Designing a nanobody against a LytTR-type domain protein

The target is an HTH LytTR-type domain-containing protein from Bacteroidia.

Target sequence: MSTYNIYVPTEKGKMKIDCSQILYIESSLQFTRITFVNNENLELLLTMSETEHLLFNQGFFRFNNKYLVNLKYVEVVFPSDASKVVLENGKEIFVNHNKKEELFESLRQVYDLQELA

Starting nanobody, numbered sequentially along the chain: QVQLVESGGGLVQAGGSLRLSCAASGRTVSTLNMGWFRQAPGKERDIVAAINGRSGRTYYADSVKGRFTISRDNAKNTVYLQMNSLKPEDTAVYYCNASRGGLFADLTPGSWGQGTQVTVSS

Backbone model:
């Protein structure tokens, strides 16, 4: 029902992105890449920090220097296996040790919303 | 509004096998993410296996990979945990749980049933 769109610069111009379709964002030194739920990719002309700011309060969580993840698509968490998180597409991401408590609090909030819907 | 009932626990010798059952009512298991969790005395409840109801994809904690298998029977609206090569450290109360979203061990108080006790003797 609620849709949140961001407008991002890309090499092909400014593009409108539906945030609900973002699975995760990956940073690799020189650029920032969105992976969508349909497994397509888009490279942004933004830093990870800039992308994170655009997605503020939209249910994204910064796992580490490399990954910003849409928590809506977390399927399972293995706290005992180094806080391994598995996404809807099967991708495994590990959270920085010092962010584990913050991550679990954020996941609880998303989980409560999903159960209410 | 899903109701879940665990069964199949018991006392078993090390190296033995047990199959746990999680019977669901109120919702179809094929629309849910279902998981098995366990809690040993003095330890936190921890996930051991999960199955995505729509895709059928399964996930396992490293400590049980190769020994435990999660599966489902949609006709009986039931999820199973086949536990082989049991070890004393597998001794715990086992719980199943379900979610339309992610599976997290830290669910709200009161969302867990009584579970089923598994005791593995040496």
């Amino acid at each position: 029902m609620s849709t949140y769109n961001i407008y991002v610069p890309t090499e092909k111009g400014k593009m409108k992105i539906d945030c609900s379709q973002i699975l995760y964002i990956e940073s690799s030194l020189q650029f920032t890449r969105i992976t969508f739920v349909n497994n397509e990719n888009l490279e942004l002309l933004l830093t990870m920090s800039e992308t994170e700011h655009l997605l503020f309060n939209q249910g994204f969580f910064r796992f580490n220097n490399k990954y910003l993840v849409n928590l809506k698509y977390v399927e399972v968490v293995f706290p005992s296996d180094a806080s391994k998180v598995v996404l809807e597409n099967g991708k495994e991401i590990f959270v920085n040790h010092n962010k584990k408590e913050e991550l679990f609090e954020s996941l609880r909030q998303v989980y409560d919303l999903q159960e209410l819907a | 509004q899903v109701q879940l009932v665990e069964s199949g626990g018991g006392l078993v010798q090390a190296g033995g096998s047990l199959r746990l059952s999680c019977a669901a009512s109120g919702r179809t298991v094929s629309t849910l993410n279902m998981g098995w969790f366990r809690q040993a005395p003095g330890k936190e409840r921890d996930i051991v296996a999960a199955i995505n109801g729509r895709s059928g994809r399964t996930y396992y904690a490293d400590s049980v990979k190769g020994r435990f298998t999660i599966s489902r029977d949609n006709a009986k609206n039931t999820v199973y945990l086949q536990m082989n090569s049991l070890k004393p450290e597998d001794t715990a109360v086992y719980y199943c749980n379900a979610s339309r979203g992610g599976l997290f061990a830290d669910l709200t108080p009161g969302s867990w049933g009584q579970g089923t006790q598994v005791t593995v003797s040496s």

All structures and binding effects here come from a computer model's assessment of the interface, not from measurements.

1. Q: What happens when the binder takes Asn52Arg in CDR2 and Arg100Tyr in CDR3? A: The variant scores far below the starting design, which remains the running best. Originally, Asn52 hydrogen-bonds to target Glu75, and Arg100 to the backbone of target Gln114, Glu115 and Ala117. The variant cannot be placed reliably on the target, and either change could be responsible.

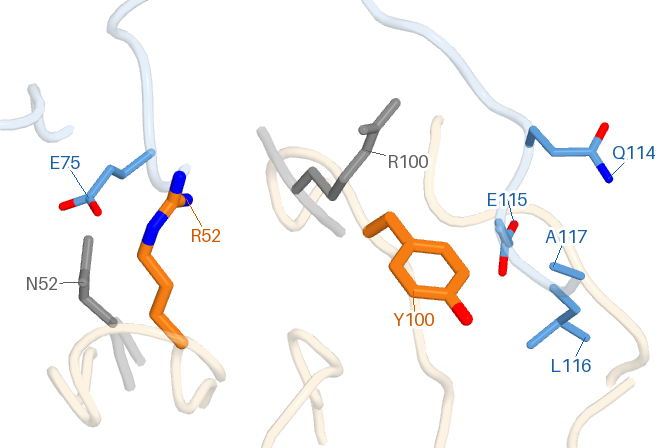
Arg100Tyr and Asn52Arg, with old side chains gray, new ones orange, and target residues including Glu75, Gln114 and Glu115 blue. Throughout, dashed lines are the polar contacts of just the one model drawn; some don't hold up in repeat predictions, and the text doesn't count them.

2. Q: How do Ser99Arg and Asp106Thr in CDR3 fare? A: Together they are predicted to diminish binding. Ser99 rests against target Tyr111, whereas arginine forms a salt bridge with target Glu115. Binder position 106 only grazes target Arg108 either way. An added charge pair is evidently no guarantee of improvement.

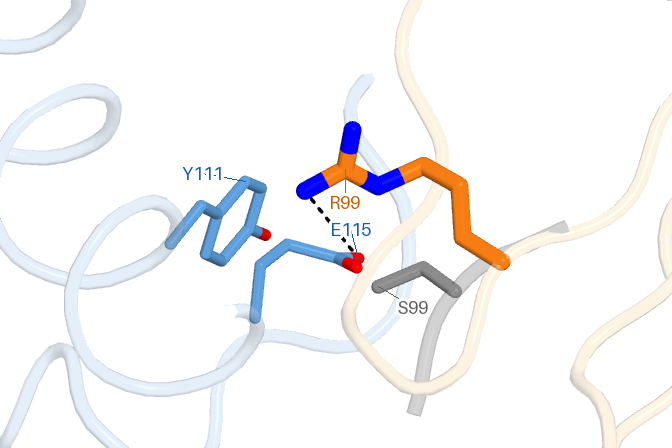
Ser99Arg beside target Tyr111 and Glu115.

3. Q: What about Tyr59Arg in CDR2 with Pro109Gln in CDR3? A: This pair is predicted to boost binding and becomes the running best. Arg59 replaces tyrosine's hydrogen bond to target Glu75 with a salt bridge, while still lying against target Val76, Phe78 and Val86. Its long stem and charged tip plausibly suit this greasy patch with an acidic edge. Gln109 meets target Tyr111 and Asp112, where proline had no lasting contact, so either change may contribute. Binder Asn52 also gains a hydrogen bond to target Glu88, and binder Leu103 settles against target Val76.

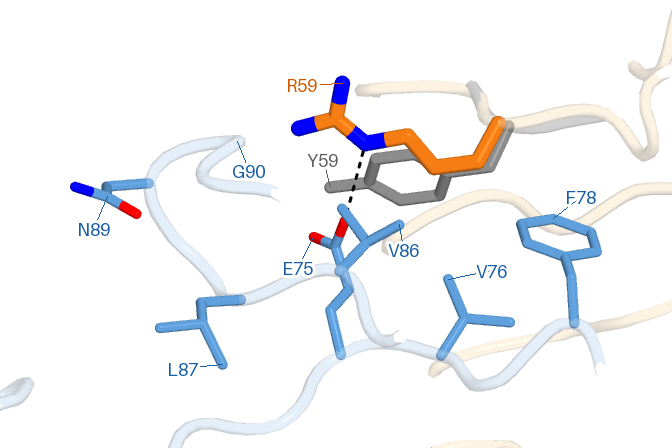
Tyr59Arg among target Glu75, Val76, Phe78 and Val86.

4. Q: Does Arg100Lys in CDR3 alter the prediction? A: It scores about level with the running best and is not kept. Arginine's hydrogen bond to the backbone of target Glu115 gives way to faint contacts with target Gln114, Glu115 and Ala117. That bond appears dispensable, at least when the positive charge remains.

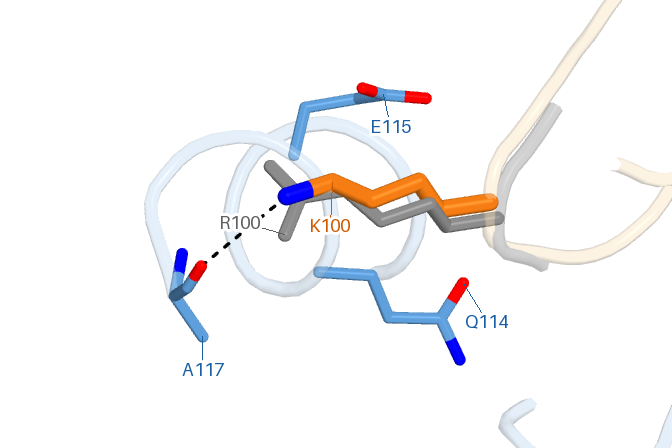
Arg100Lys near target Gln114, Glu115 and Ala117.

5. Q: What comes of Arg59Glu in CDR2 with Leu103Thr and Phe104Ile in CDR3? A: The combination is computed to be strongly unfavorable, and no dependable binding arrangement emerges. In the running best, binder Leu103 pairs its backbone with target Glu75 and Val77, and binder Phe104 nestles among target Val77, Leu107, Arg108 and Tyr111. Smaller side chains may fit this region poorly, and Glu59 could repel target Glu75, but these effects cannot be separated.

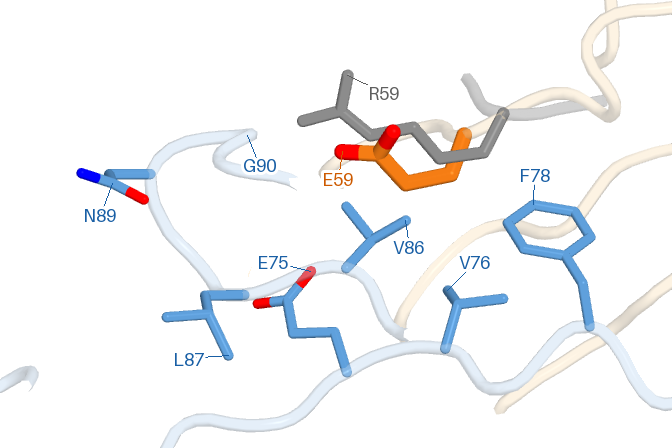
Arg59Glu with target Glu75, Val76, Phe78 and Val86.

6. Q: How does the binder respond to Ala50Leu in CDR2 and Leu103Asn in CDR3? A: It scores far below the running best. Both original residues touch target Val76, and the variant has no trustworthy modelled position. Leucine might crowd that valine, or polar asparagine might be a poor partner for it.

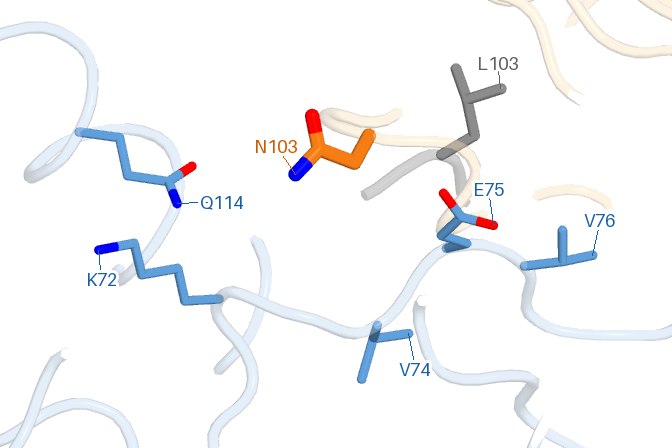
Leu103Asn with target Val74, Glu75 and Val76.

7. Q: What does Gly102Glu do in CDR3? A: It is predicted to diminish binding. Glycine's backbone hydrogen bond to target Val74 disappears, and glutamate leans on target Tyr111. Binder Leu107 loses that tyrosine, Leu103 its backbone bond to target Val77, and Asn52 its bond to target Glu88. The long, charged side chain seems to displace the loop.

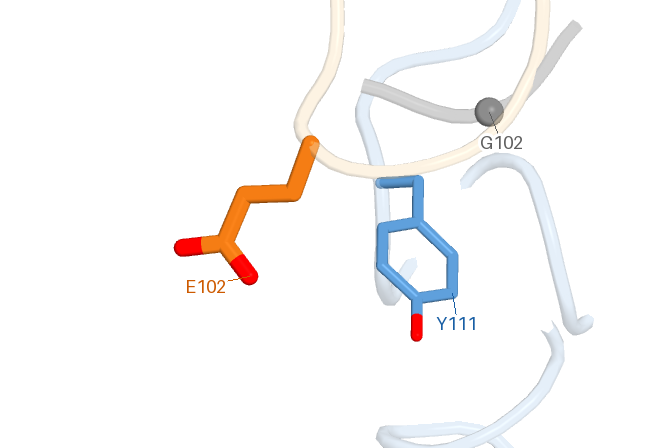
Gly102Glu near target Tyr111, with the old binder overlaid on the new pose.

8. Q: And Gly110Ser, further along CDR3? A: The change is computed to be neutral and is left behind. Glycine only brushes target Tyr111, and serine makes no persistent contact, suggesting a peripheral position.

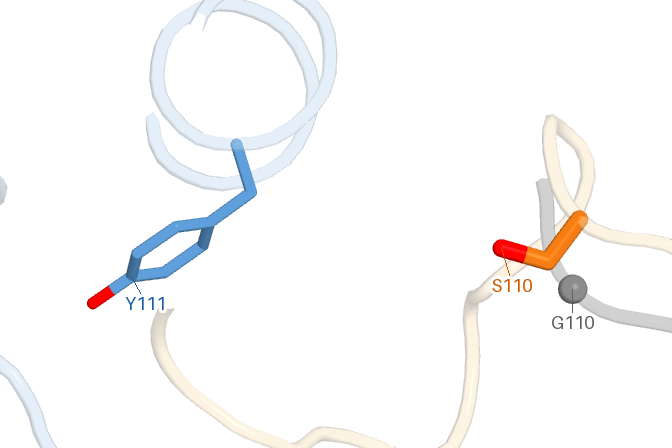
Gly110Ser and target Tyr111.

9. Q: What is the effect of Asp106Ser in CDR3? A: Predicted binding is essentially unchanged, and aspartate stays. Its salt bridge to target Arg108 is exchanged for a glancing contact with target Phe104. The bridge apparently adds little, perhaps because water competes for both charges.

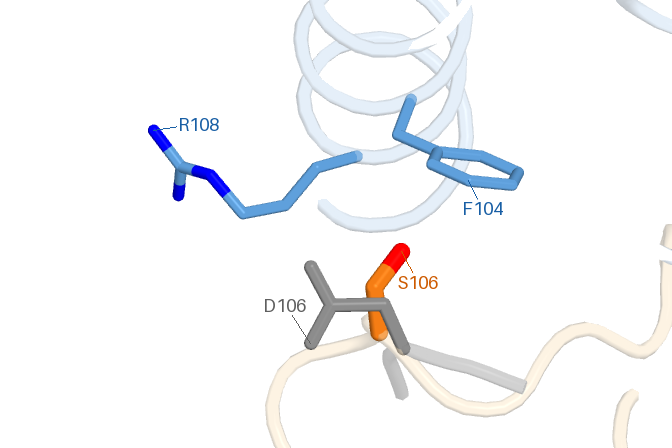
Asp106Ser beside target Phe104 and Arg108.

10. Q: Where do Arg57Glu in CDR2 and Arg100Asn in CDR3 leave the design? A: It scores below the running best. Asn100 loses arginine's bond to the backbone of target Glu115, while Glu57 skims target Glu75. Binder Leu107 gains contacts with target Leu107 and Arg108, without rescuing the variant. Both changes remove positive charge near acidic residues, which could explain the contrast with Arg100Lys.

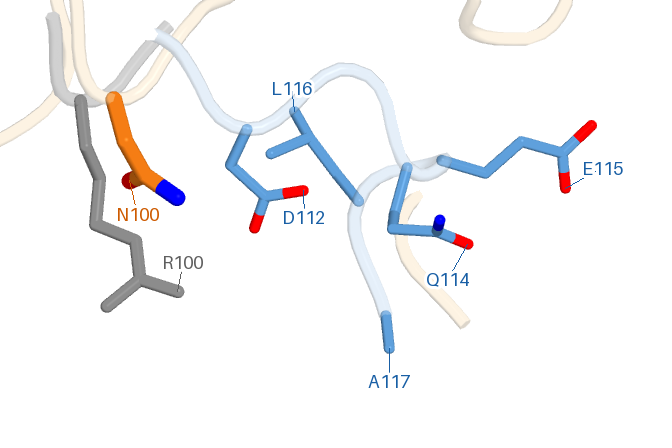
Arg100Asn near target Asp112, Gln114 and Glu115.

11. Q: What follows from Arg59Tyr in CDR2 plus Leu103Phe and Asp106Ser in CDR3? A: The set is predicted to diminish binding sharply. Tyr59 resumes its original contacts and Ser106 disengages. Phe103 only skirts target Glu75, Val76 and Val77, without leucine's backbone hydrogen bonds. Binder Asn52 and Leu107 lose their respective contacts with target Glu88 and Tyr111, although binder Lys65 gains a salt bridge to target Glu92. Disrupted backbone pairing is a plausible cause, but reverting position 59 may also cost something.

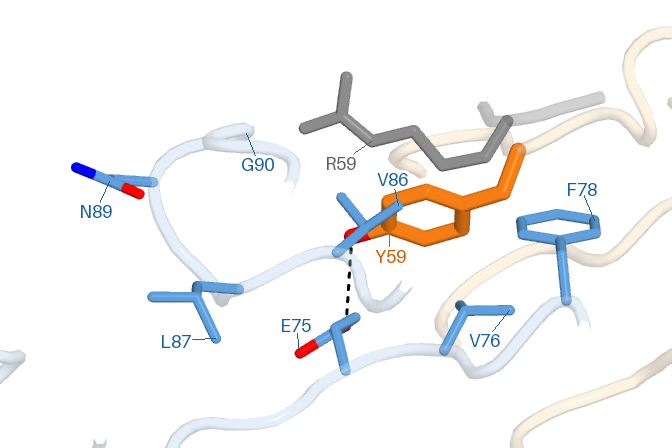
Arg59Tyr among target Glu75, Val76, Phe78 and Val86.

12. Q: What does Gly102Ser do in CDR3? A: It scores above the running best and takes its place. Like glycine, serine hydrogen-bonds to the backbone of target Val74, but it also presses against that residue. Binder Arg100 gains a bond to the backbone of target Gln114. Given the glutamate result, this site seems to have room for just a small side chain.

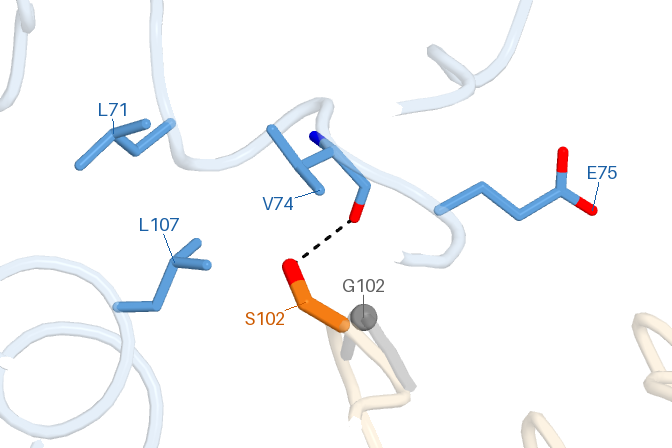
Gly102Ser with target Leu71, Val74, Glu75 and Leu107.

13. Q: How does Asp106Arg in CDR3 fare? A: This charge reversal is computed to be unfavorable. The salt bridge moves from target Arg108 to target Glu101, and arginine lies against target Phe104. Binder Ile47 also reaches target Val76. However, binder Asn52 and Arg100 lose their respective hydrogen bonds to target Glu88 and Gln114, which may outweigh those gains.

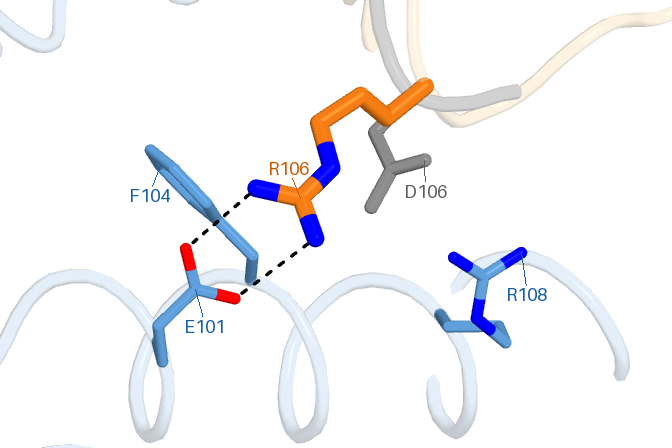
Asp106Arg beside target Glu101, Phe104 and Arg108.

14. Q: What about Asn33Ser, Asn52Gln and Thr108Ile, in CDR1, CDR2 and CDR3 respectively? A: The variant scores far below the running best. Gln52 still touches target Glu75 but lacks asparagine's hydrogen bonds to target Glu75 and Glu88, perhaps because its longer side chain misplaces the amide. Binder positions 33 and 108 make marginal contacts at most, though their changes may contribute. Also gone are the links from binder Arg100 to target Gln114 and from binder Asp106 to target Arg108.

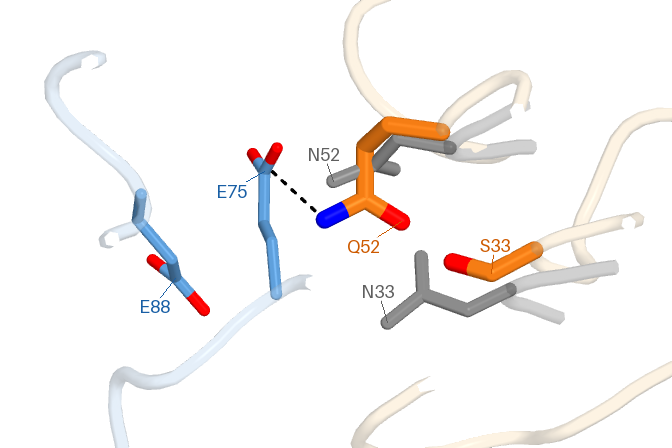
Asn52Gln and Asn33Ser near target Glu75 and Glu88.

15. Q: What happens with Leu103Gln, Phe104Tyr and Leu107Ile, all in CDR3? A: They are predicted to diminish binding. Gln103 preserves leucine's backbone pairing and contact with target Val76, and Tyr104 adds a hydrogen bond to the backbone of target Arg108. But Ile107 lets go of target Tyr111, binder Ala50 leaves target Val76, and binder Asn52 loses its bond to target Glu88. These losses may explain the result, though no single change is isolated.

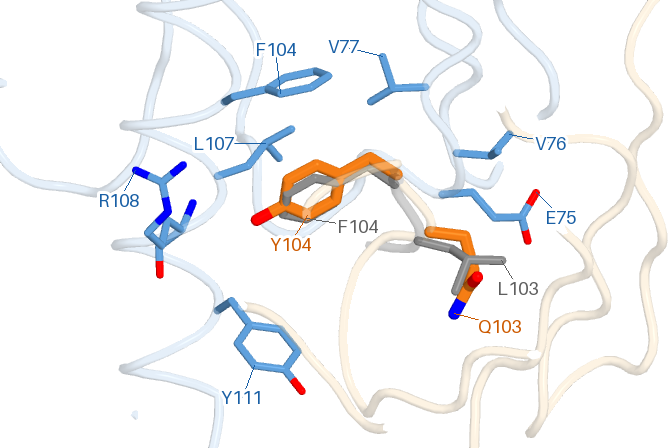
Phe104Tyr and Leu103Gln with target Val76, Val77, Phe104, Leu107 and Arg108.

16. Q: Does Asn33Gly in CDR1 alter the prediction? A: It is computed to be unfavorable. Asparagine only brushes target Glu75 and Glu88, so direct contacts explain little. Glycine may loosen the binder's loops, which would fit the loss of binder Arg100's bond to target Gln114.

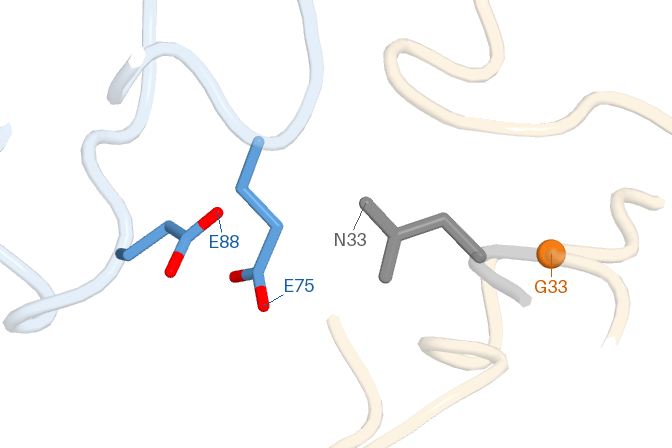
Asn33Gly near target Glu75 and Glu88.

17. Q: What comes of Phe104Tyr, Ala105Ser and Asp106Arg in CDR3? A: The combination is predicted to boost binding and becomes the running best. Tyr104 stays against target Val77, Phe104 and Leu107 and adds a hydrogen bond to the backbone of target Arg108. Ser105 lightly touches target Pro79 and Phe104, where alanine made no stable contact. Arg106 trades the salt bridge with target Arg108 for one with target Glu101 and rests on target Phe104. Binder Arg59 loses contact with target Val76. Since Asp106Arg alone is unfavorable, the gain seems to require one or both neighboring changes.

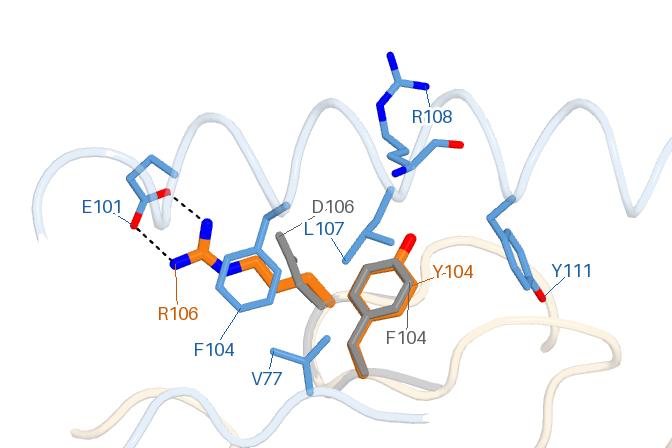
Phe104Tyr and Asp106Arg with target Val77, Glu101, Phe104, Leu107 and Arg108.

The overall best is variant 17, which scores far above the starting design. It carries Tyr59Arg, Gly102Ser, Phe104Tyr, Ala105Ser, Asp106Arg and Pro109Gln.

Final sequence: QVQLVESGGGLVQAGGSLRLSCAASGRTVSTLNMGWFRQAPGKERDIVAAINGRSGRTRYADSVKGRFTISRDNAKNTVYLQMNSLKPEDTAVYYCNASRGSLYSRLTQGSWGQGTQVTVSS

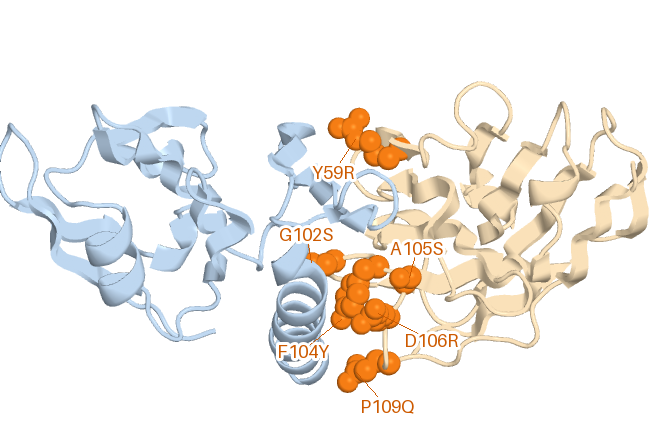
The whole final complex, with the target pale blue, the binder pale orange, and side chains that differ from the start as orange spheres.

Against this target, the predictions favor a CDR3 that pairs its backbone with the target strand at Glu75 and Val77. That means leucine at binder position 103, flanked by a small serine at 102 and an aromatic ring at 104, with binder Leu107 covering target Tyr111. Arginine or lysine at binder position 100 suits the area around target Glu115, while Arg106 is favored only alongside Tyr104 and Ser105.

In CDR2, the predictions favor Asn52 for hydrogen bonding to target Glu75 and Glu88, with arginines nearby. In the final model, binder Arg57 and Arg54 form the respective salt bridges to those acids, while Arg59 covers target Phe78 and Val86. Binder Ala50 meets target Val76, and framework residues Ile47 and Ala61 also contact target Phe78.

The predictions argue against glutamate at binder position 102 and glycine at 33. Less certainly, because these changes appear only in combinations, they also discourage acids at 57 or 59, larger residues at 50 or 52, and replacing Leu103.